Designing a minibinder against a VRR-NUC domain protein

The binder covers a mostly helical surface of a VRR-NUC domain-containing protein from the Terrabacteria group, spanning the target's N-terminal helix, a helix near its C-terminus and nearby loops. All structures and outcomes here are computed predictions, untested by experiment.

Target sequence: MCIYARIEKIGLLSILLSRKEYGMREKQIEQKLVQESRKSGGICPKFTSPGFAGMPDRLLLLPHGRMAFVELKAPGQKPRPLQAARHRLLRGLGFRVYVLDDEGQIEKIISEIGGDAL

Starting binder, with four helices: DEEDEKFEMKVIKEFEKGGGAKDFMKVVEKYKGDKEKIEIAADAYFSYQDKKKYSDKEKDKMVDELIELVIKAI

The two are predicted to dock like this:
């Protein structure tokens, strides 16, 4: 294996390890979101869309038929290109879509969706 | 951008049909030297499992298996 091939594989490994770390951080935020959703009387199921890739990770479903799509990200990470396209589509249809990369924002998001106003 | 969206959609479809580390490595070889496309493909590999409804533990194992395959290739 020449030096170029070895360098490329080391670079690939770096990319994969960083993505694994992002996944661990996303999971921590996801767990908090699920807990806070339950405390608010709602549920936060995983969302899957076979054949329509790039849709958000979860639905946040709150009392009185209120909802949003939630995309989980490691802190400072942005949606993938296809995810960003799906978010534009969903927002254009009038749905709430949040990119959640900070567990400190969860309470605010739930309050916004719930419309605490009387 | 639109080019990146089309590329991501293409590789996701390939992963959904084959679904394994070998398919990911074929994409890496095809686009070697293009770091941006390789990063998009890596992100897609980590996320495509949603269609197959893999558990979090199964996804973690698949990720670890790919990482080990790459380590062995170095």
């Amino acid at each position: 294996m020449c030096i170029y091939a070895r360098i490329e594989k080391i670079g690939l490994l770096s990319i994969l390890l960083s993505r694994k770390e992002y996944g661990m951080r996303e999971k921590q935020i996801e767990q908090k979101l699920v807990q806070e959703s339950r405390k608010s009387g709602g549920i936060c199921p995983k969302f899957t869309s076979p054949g329509f890739a790039g849709m958000p990770d979860r639905l946040l479903l709150l009392p009185h038929g209120r909802m949003a799509f939630v995309e989980l990200k490691a802190p400072g990470q942005k949606p993938r290109p296809l995810q960003a396209a799906r978010h534009r589509l969903l927002r254009g249809l009038g749905f709430r879509v949040y990119v959640l990369d900070d567990e400190g924002q969860i309470e605010k998001i739930i309050s916004e969706i719930g419309g605490d106003a009387l | 951008d639109e080019e990146d969206e089309k590329f991501e959609m293409k590789v996701i479809k390939e992963f959904e049909k084959g679904g394994g580390a070998k398919d990911f490595m074929k994409v890496v070889e095809k686009y070697k030297g293009d770091k941006e496309k390789i990063e998009i493909a890596a992100d897609a590999y980590f996320s495509y499992q949603d269609k197959k409804k893999y558990s979090d533990k199964e996804k973690d194992k698949m990720v670890d298996e790919l990482i080990e395959l790459v380590i062995k290739a170095i």

Each candidate is made from the template, the best design so far, and compared with it. Mutations always refer to the binder.

1. In E8D+D43T, the original Glu8 forms a salt bridge with target Arg80 and a hydrogen bond to the Leu82 backbone, while Asp43 pairs with target Arg19 and touches Arg80. Is this candidate likely to strengthen binding? Prediction: No, it probably weakens it greatly. No reliable complex emerges. Losing a charge beside two arginines may be responsible, but the mutations are not separated here.

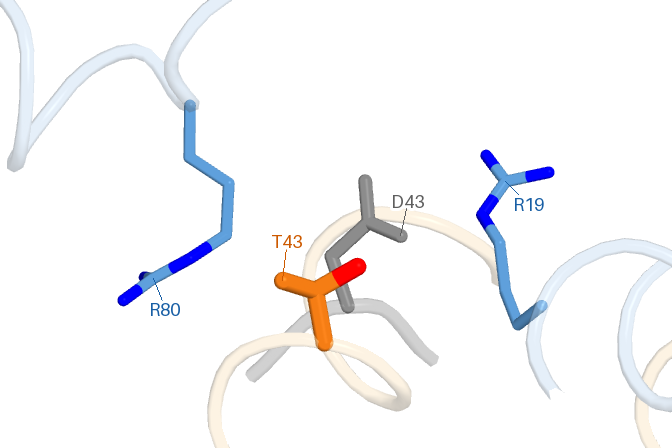
D43T overlaid on the template's pose near target Arg19 and Arg80, with the old side chain gray, the new one orange and target residues blue. These views use one predicted model apiece and draw its polar contacts as dashes; the text follows the consensus of the predictions, so the two can differ.

2. F46L+I67A replaces Phe46, which lies against target Leu16, Arg19 and Lys20, and Ile67, which meets target Leu16 and Leu17. Is it predicted to be better, worse or the same as the template? Prediction: Much worse. Leu46 keeps only Arg19, and Ala67 just grazes target Leu13 and Leu16. Shrinking both side chains probably leaves the hydrophobic helix face poorly covered.

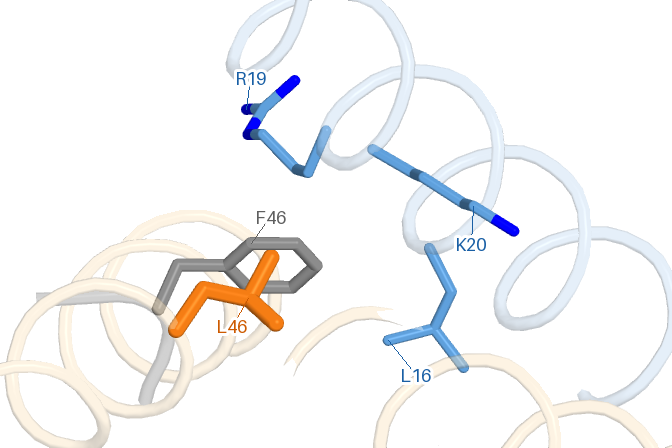
F46L with target Leu16, Arg19 and Lys20.

3. D56N+I74S alters Asp56, paired with target Lys46, and the terminal Ile74, which rests on target Arg6, Lys9 and Ile10. Weaker or stronger in the model? Prediction: Weaker. Asn56 touches target Lys27, and Ser74 finds no lasting partner. New hydrogen bonds from the binder's backbone to target Lys9 apparently cannot replace a salt bridge and a nonpolar contact.

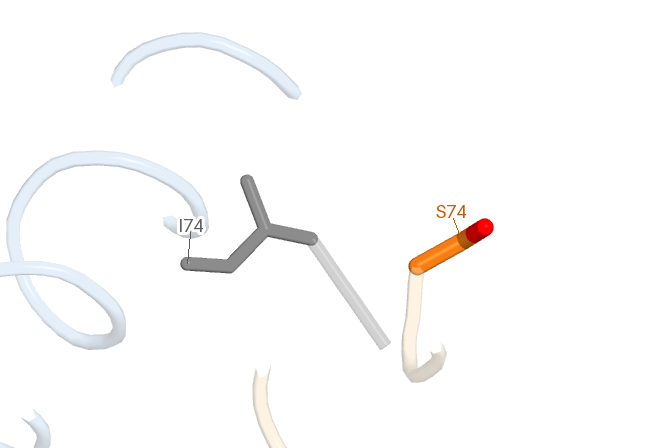
I74S, with the old binder overlaid on the new pose and no target residue near enough to draw.

4. K51E+A73Q changes Lys51, which has no consistent target contact, and Ala73, which touches target Lys9. Is it likely to strengthen binding? Prediction: Yes, likely. Gln73 adds a hydrogen bond to Lys9, Glu51 brushes the target loop from Ser49 to Gly54, and binder Ile74 reaches target Leu13. Either the hydrogen bond or the added negative charge facing a basic target could help. This candidate becomes the template.

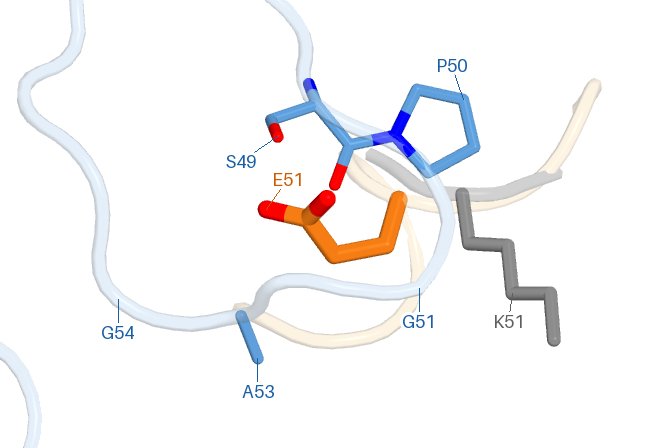
K51E beside target Ser49, Pro50, Gly51, Ala53 and Gly54.

5. I67K+V70F replaces Ile67, on target Leu16 and Leu17, and Val70, on target Leu12, Leu13 and Leu16. Should its predicted binding be better, worse or unchanged? Prediction: Far worse, with no dependable pose. A charge among leucines and a bulky ring in a space fitted to valine could each disrupt the packing.

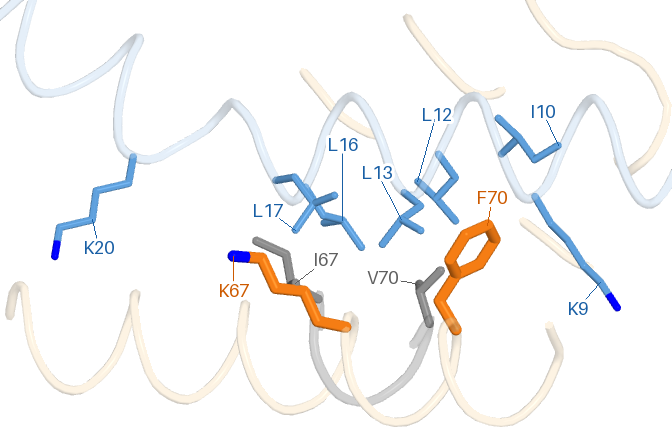
I67K+V70F against the target helix bearing Leu12, Leu13, Leu16 and Leu17.

6. E5P removes a glutamate that pairs with target Arg88 and contacts Pro81 and Ala85. Is the expected binding weaker or stronger? Prediction: Weaker. Pro5 touches target Pro81, Leu82 and Ala85, but the salt bridge is gone and several contacts elsewhere lapse. The missing charge is a plausible cause, and proline may also disturb the binder's first helix.

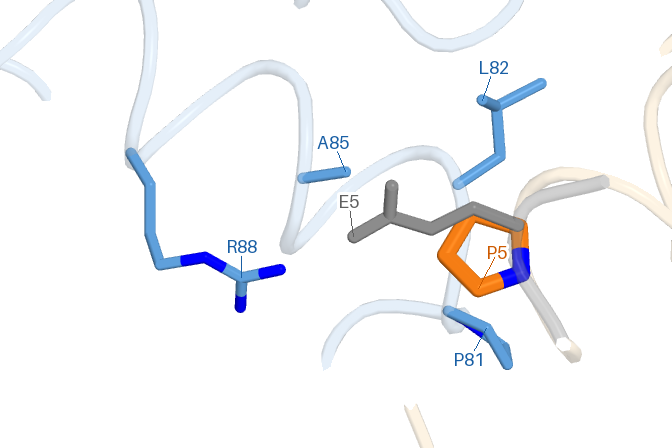
E5P with target Pro81, Leu82, Ala85 and Arg88.

7. E8G+F46I changes Glu8, bonded to target Arg80 and the Leu82 backbone, and Phe46, on target Leu16, Arg19 and Lys20. Is stronger binding likely? Prediction: No, it is probably much weaker. Gly8 holds no stable contact, Ile46 keeps only Arg19, and the binder's first helix loses other contacts with target Pro81, Ala85 and Ala53. Glycine may release that helix, though Ile46 could contribute to the loss.

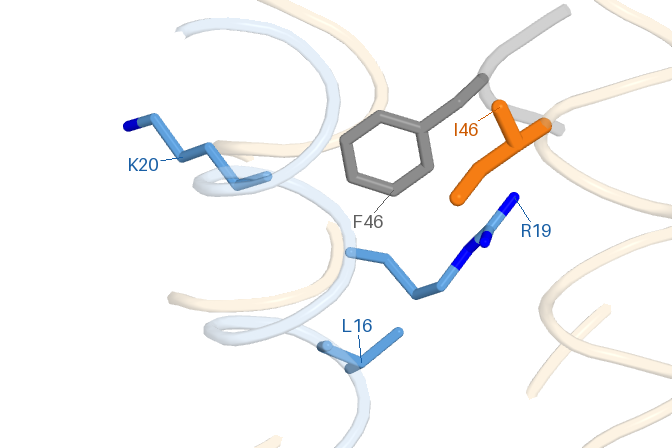
F46I with target Leu16, Arg19 and Lys20.

8. A42S modifies an alanine in light contact with target Ile15, Leu16 and Arg19. Is the modelled result better, worse or the same? Prediction: Worse. Ser42 skims target Leu12 and Ile15, while binder Asp43 and Phe46 lose packing against target Arg19 and Lys20, respectively. A hydroxyl probably sits poorly in these nonpolar surroundings.

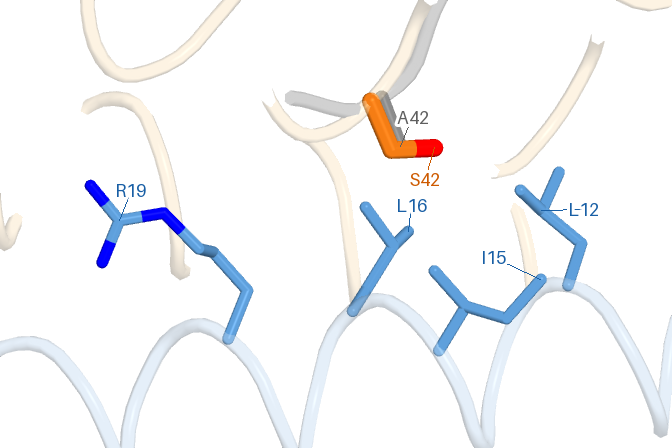
A42S near target Leu12, Ile15, Leu16 and Arg19.

9. D64E lengthens the acid that pairs with target Lys20. Weaker or stronger, as computed? Prediction: Neither. Glu64 keeps the salt bridge, although binder Ile67 loses touch with target Leu16. The flexible lysine can presumably accommodate either length. The template keeps Asp64.

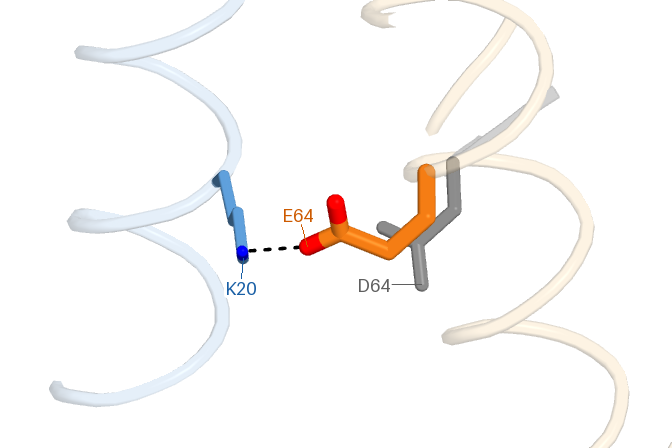
D64E beside target Lys20.

10. F46L on its own replaces the ring lying against target Leu16, Arg19 and Lys20. Is it likely to strengthen binding? Prediction: No, probably neutral. Leu46 touches only Arg19, and binder Val70 loses target Leu16, so the ring appears dispensable. That points to I67A, alone or in combination, as the problem in candidate 2, although the template has since changed. Phe46 stays.

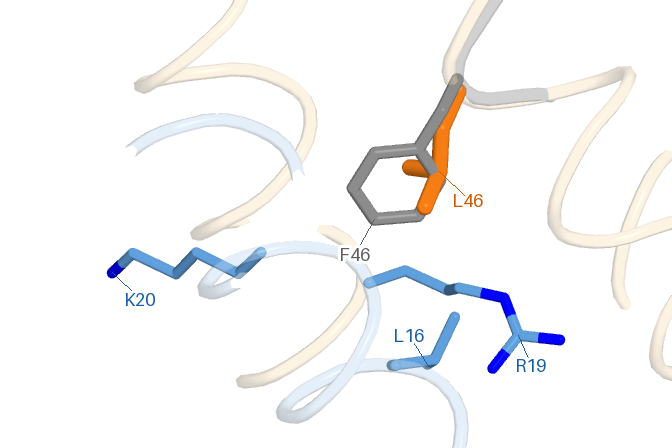
F46L alongside target Leu16, Arg19 and Lys20.

11. E8D on its own shortens the acid bonded to target Arg80 and the Leu82 backbone. Does the model make it better, worse or the same as the template? Prediction: Better. Asp8 keeps both bonds and adds contact with target Pro81, while binder Ser47 now packs against target Arg80. The shorter side chain may seat this region more snugly, despite some packing lost at target Leu16 and Arg19. This casts suspicion on D43T in candidate 1. E8D joins K51E+A73Q in the template.

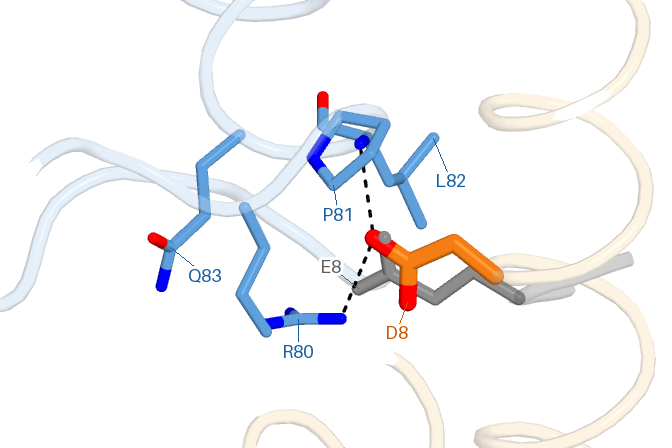
E8D with target Arg80, Pro81, Leu82 and Gln83.

12. D43V replaces the aspartate that pairs with target Arg19 and touches Arg80. Is predicted binding weaker or stronger? Prediction: Much weaker, with no credible pose. Valine, like threonine in candidate 1, is uncharged and branched near the backbone. Both results suggest that the two arginines need an acid here.

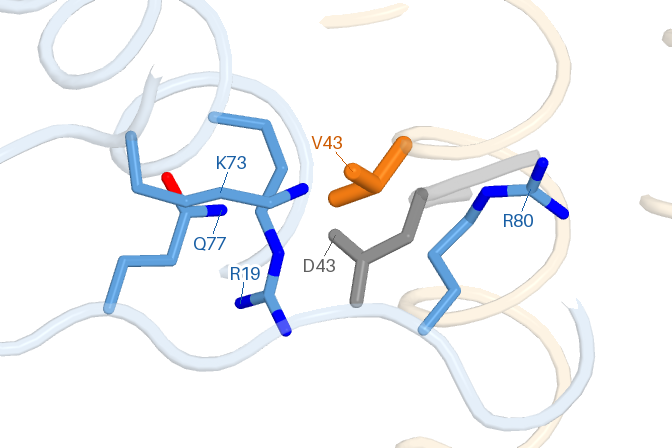
D43V overlaid on the template's pose near target Arg19, Lys73, Gln77 and Arg80.

13. D64Q puts an amide in place of the acid paired with target Lys20. Is it expected to strengthen binding? Prediction: No, it probably weakens it severely, and the binder has no reliable placement. Glutamine is close in size to the tolerated glutamate, so charge seems to matter more than length.

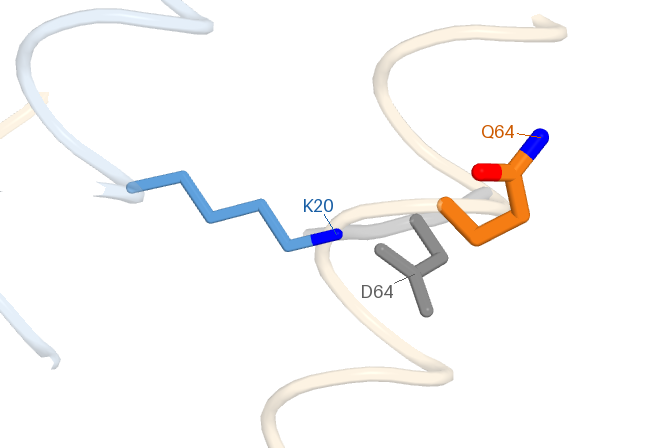
D64Q overlaid on the template's pose beside target Lys20.

14. D8V+I40V changes Asp8, which engages target Arg80, Pro81 and Leu82, and Ile40, which also touches Pro81. Better, worse or the same in the model? Prediction: Far worse. Val8 retains only packing on Leu82, and Val40 has no persistent contact. Losing the acid's two polar bonds is a likely cause, consistent with candidate 7, but neither candidate isolates it.

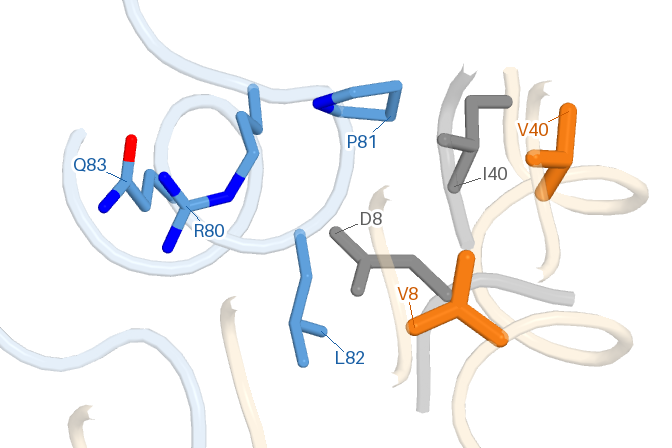
D8V+I40V near target Arg80, Pro81, Leu82 and Gln83.

15. D56H replaces an aspartate that, in the present template, pairs with target Lys27. Weaker or stronger, by prediction? Prediction: Much weaker, and no trustworthy complex forms. Histidine is bulkier and lacks the negative charge. Since asparagine also features in a weaker candidate, the charge is the likelier explanation.

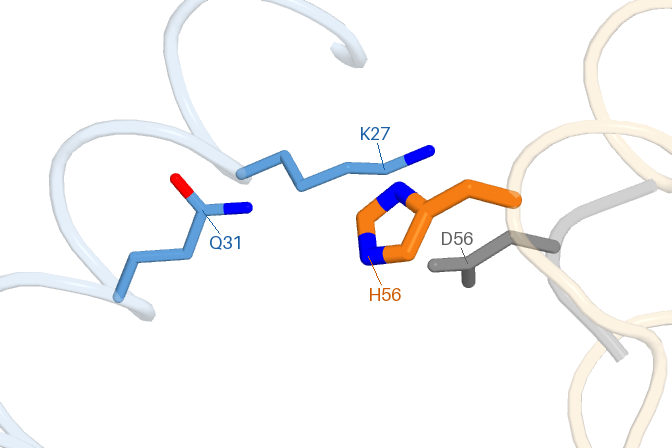
D56H overlaid on the template's pose near target Lys27 and Gln31.

16. I74Q changes the terminal isoleucine, which lies on target Arg6, Lys9, Ile10 and Leu13 and bonds to Arg6 through its backbone. Is binding likely to strengthen? Prediction: No, it probably weakens. Gln74 only grazes target Met1, and binder Gln73 trades its side-chain contacts with target Lys9 for a backbone hydrogen bond. As with serine, a polar residue seems unable to hold this end in place.

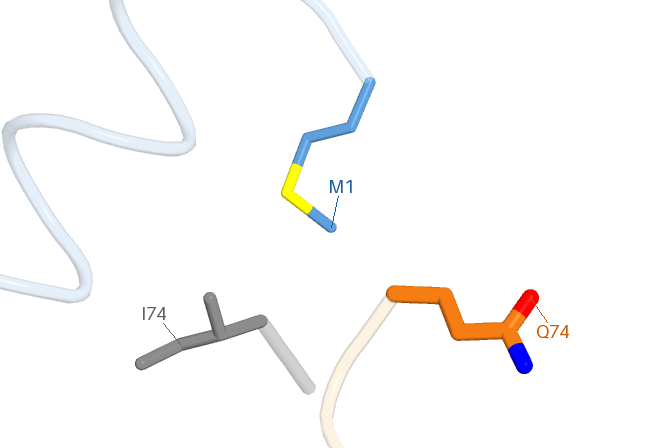
I74Q near target Met1, with the old binder overlaid on the new pose.

17. E5F substitutes a ring for the glutamate that pairs with target Arg88 and touches Pro81 and Ala85. Is it predicted to be better, worse or the same? Prediction: Worse. Phe5 rests on target Leu82 and Ala85 but cannot form the salt bridge. Proline and phenylalanine both lose that bond, suggesting that nonpolar contact is an inadequate substitute.

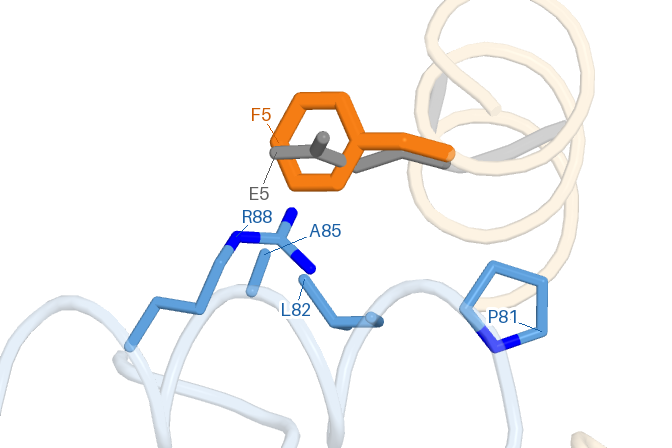
E5F with target Pro81, Leu82, Ala85 and Arg88.

The best design is candidate 11, carrying E8D+K51E+A73Q. It is predicted to bind far better than the starting binder, with a confidently modelled interface.

Final binder: DEEDEKFDMKVIKEFEKGGGAKDFMKVVEKYKGDKEKIEIAADAYFSYQDEKKYSDKEKDKMVDELIELVIKQI

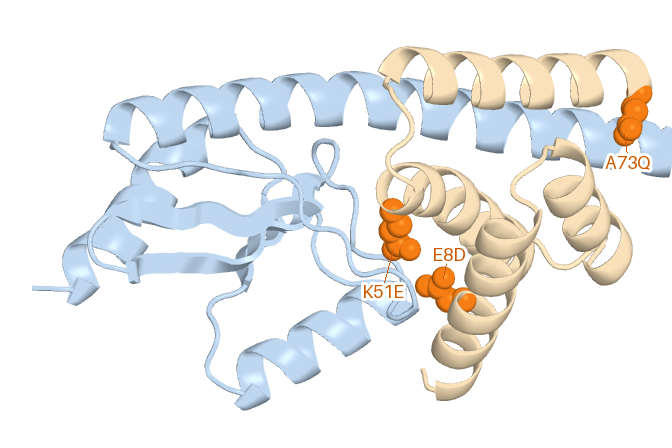
The final complex, with the target pale blue, the binder pale orange and the side chains changed from the start as orange spheres.

For this target, the predictions favor a binder whose acids meet the basic side chains around a hydrophobic helix face. Binder Asp43 pairs with target Arg19, Asp56 with Lys27, and Glu5 with Arg88. Binder position 64 accepts aspartate or glutamate opposite target Lys20. At binder position 8, aspartate is preferred to glutamate for engaging target Arg80 and the Leu82 backbone.

The predictions also favor aliphatic side chains at binder Ile67, Val70 and Ile74, covering target Ile10, Leu12, Leu13 and Leu17, though the evidence for positions 67 and 70 comes only from paired mutations. Alanine is preferred to serine at binder position 42, position 46 tolerates phenylalanine or leucine, and Glu51 and Gln73 are supported as a pair. The changes to avoid are neutralizing the paired acids, putting polar groups against the hydrophobic face, and shrinking or crowding the side chains that cover it.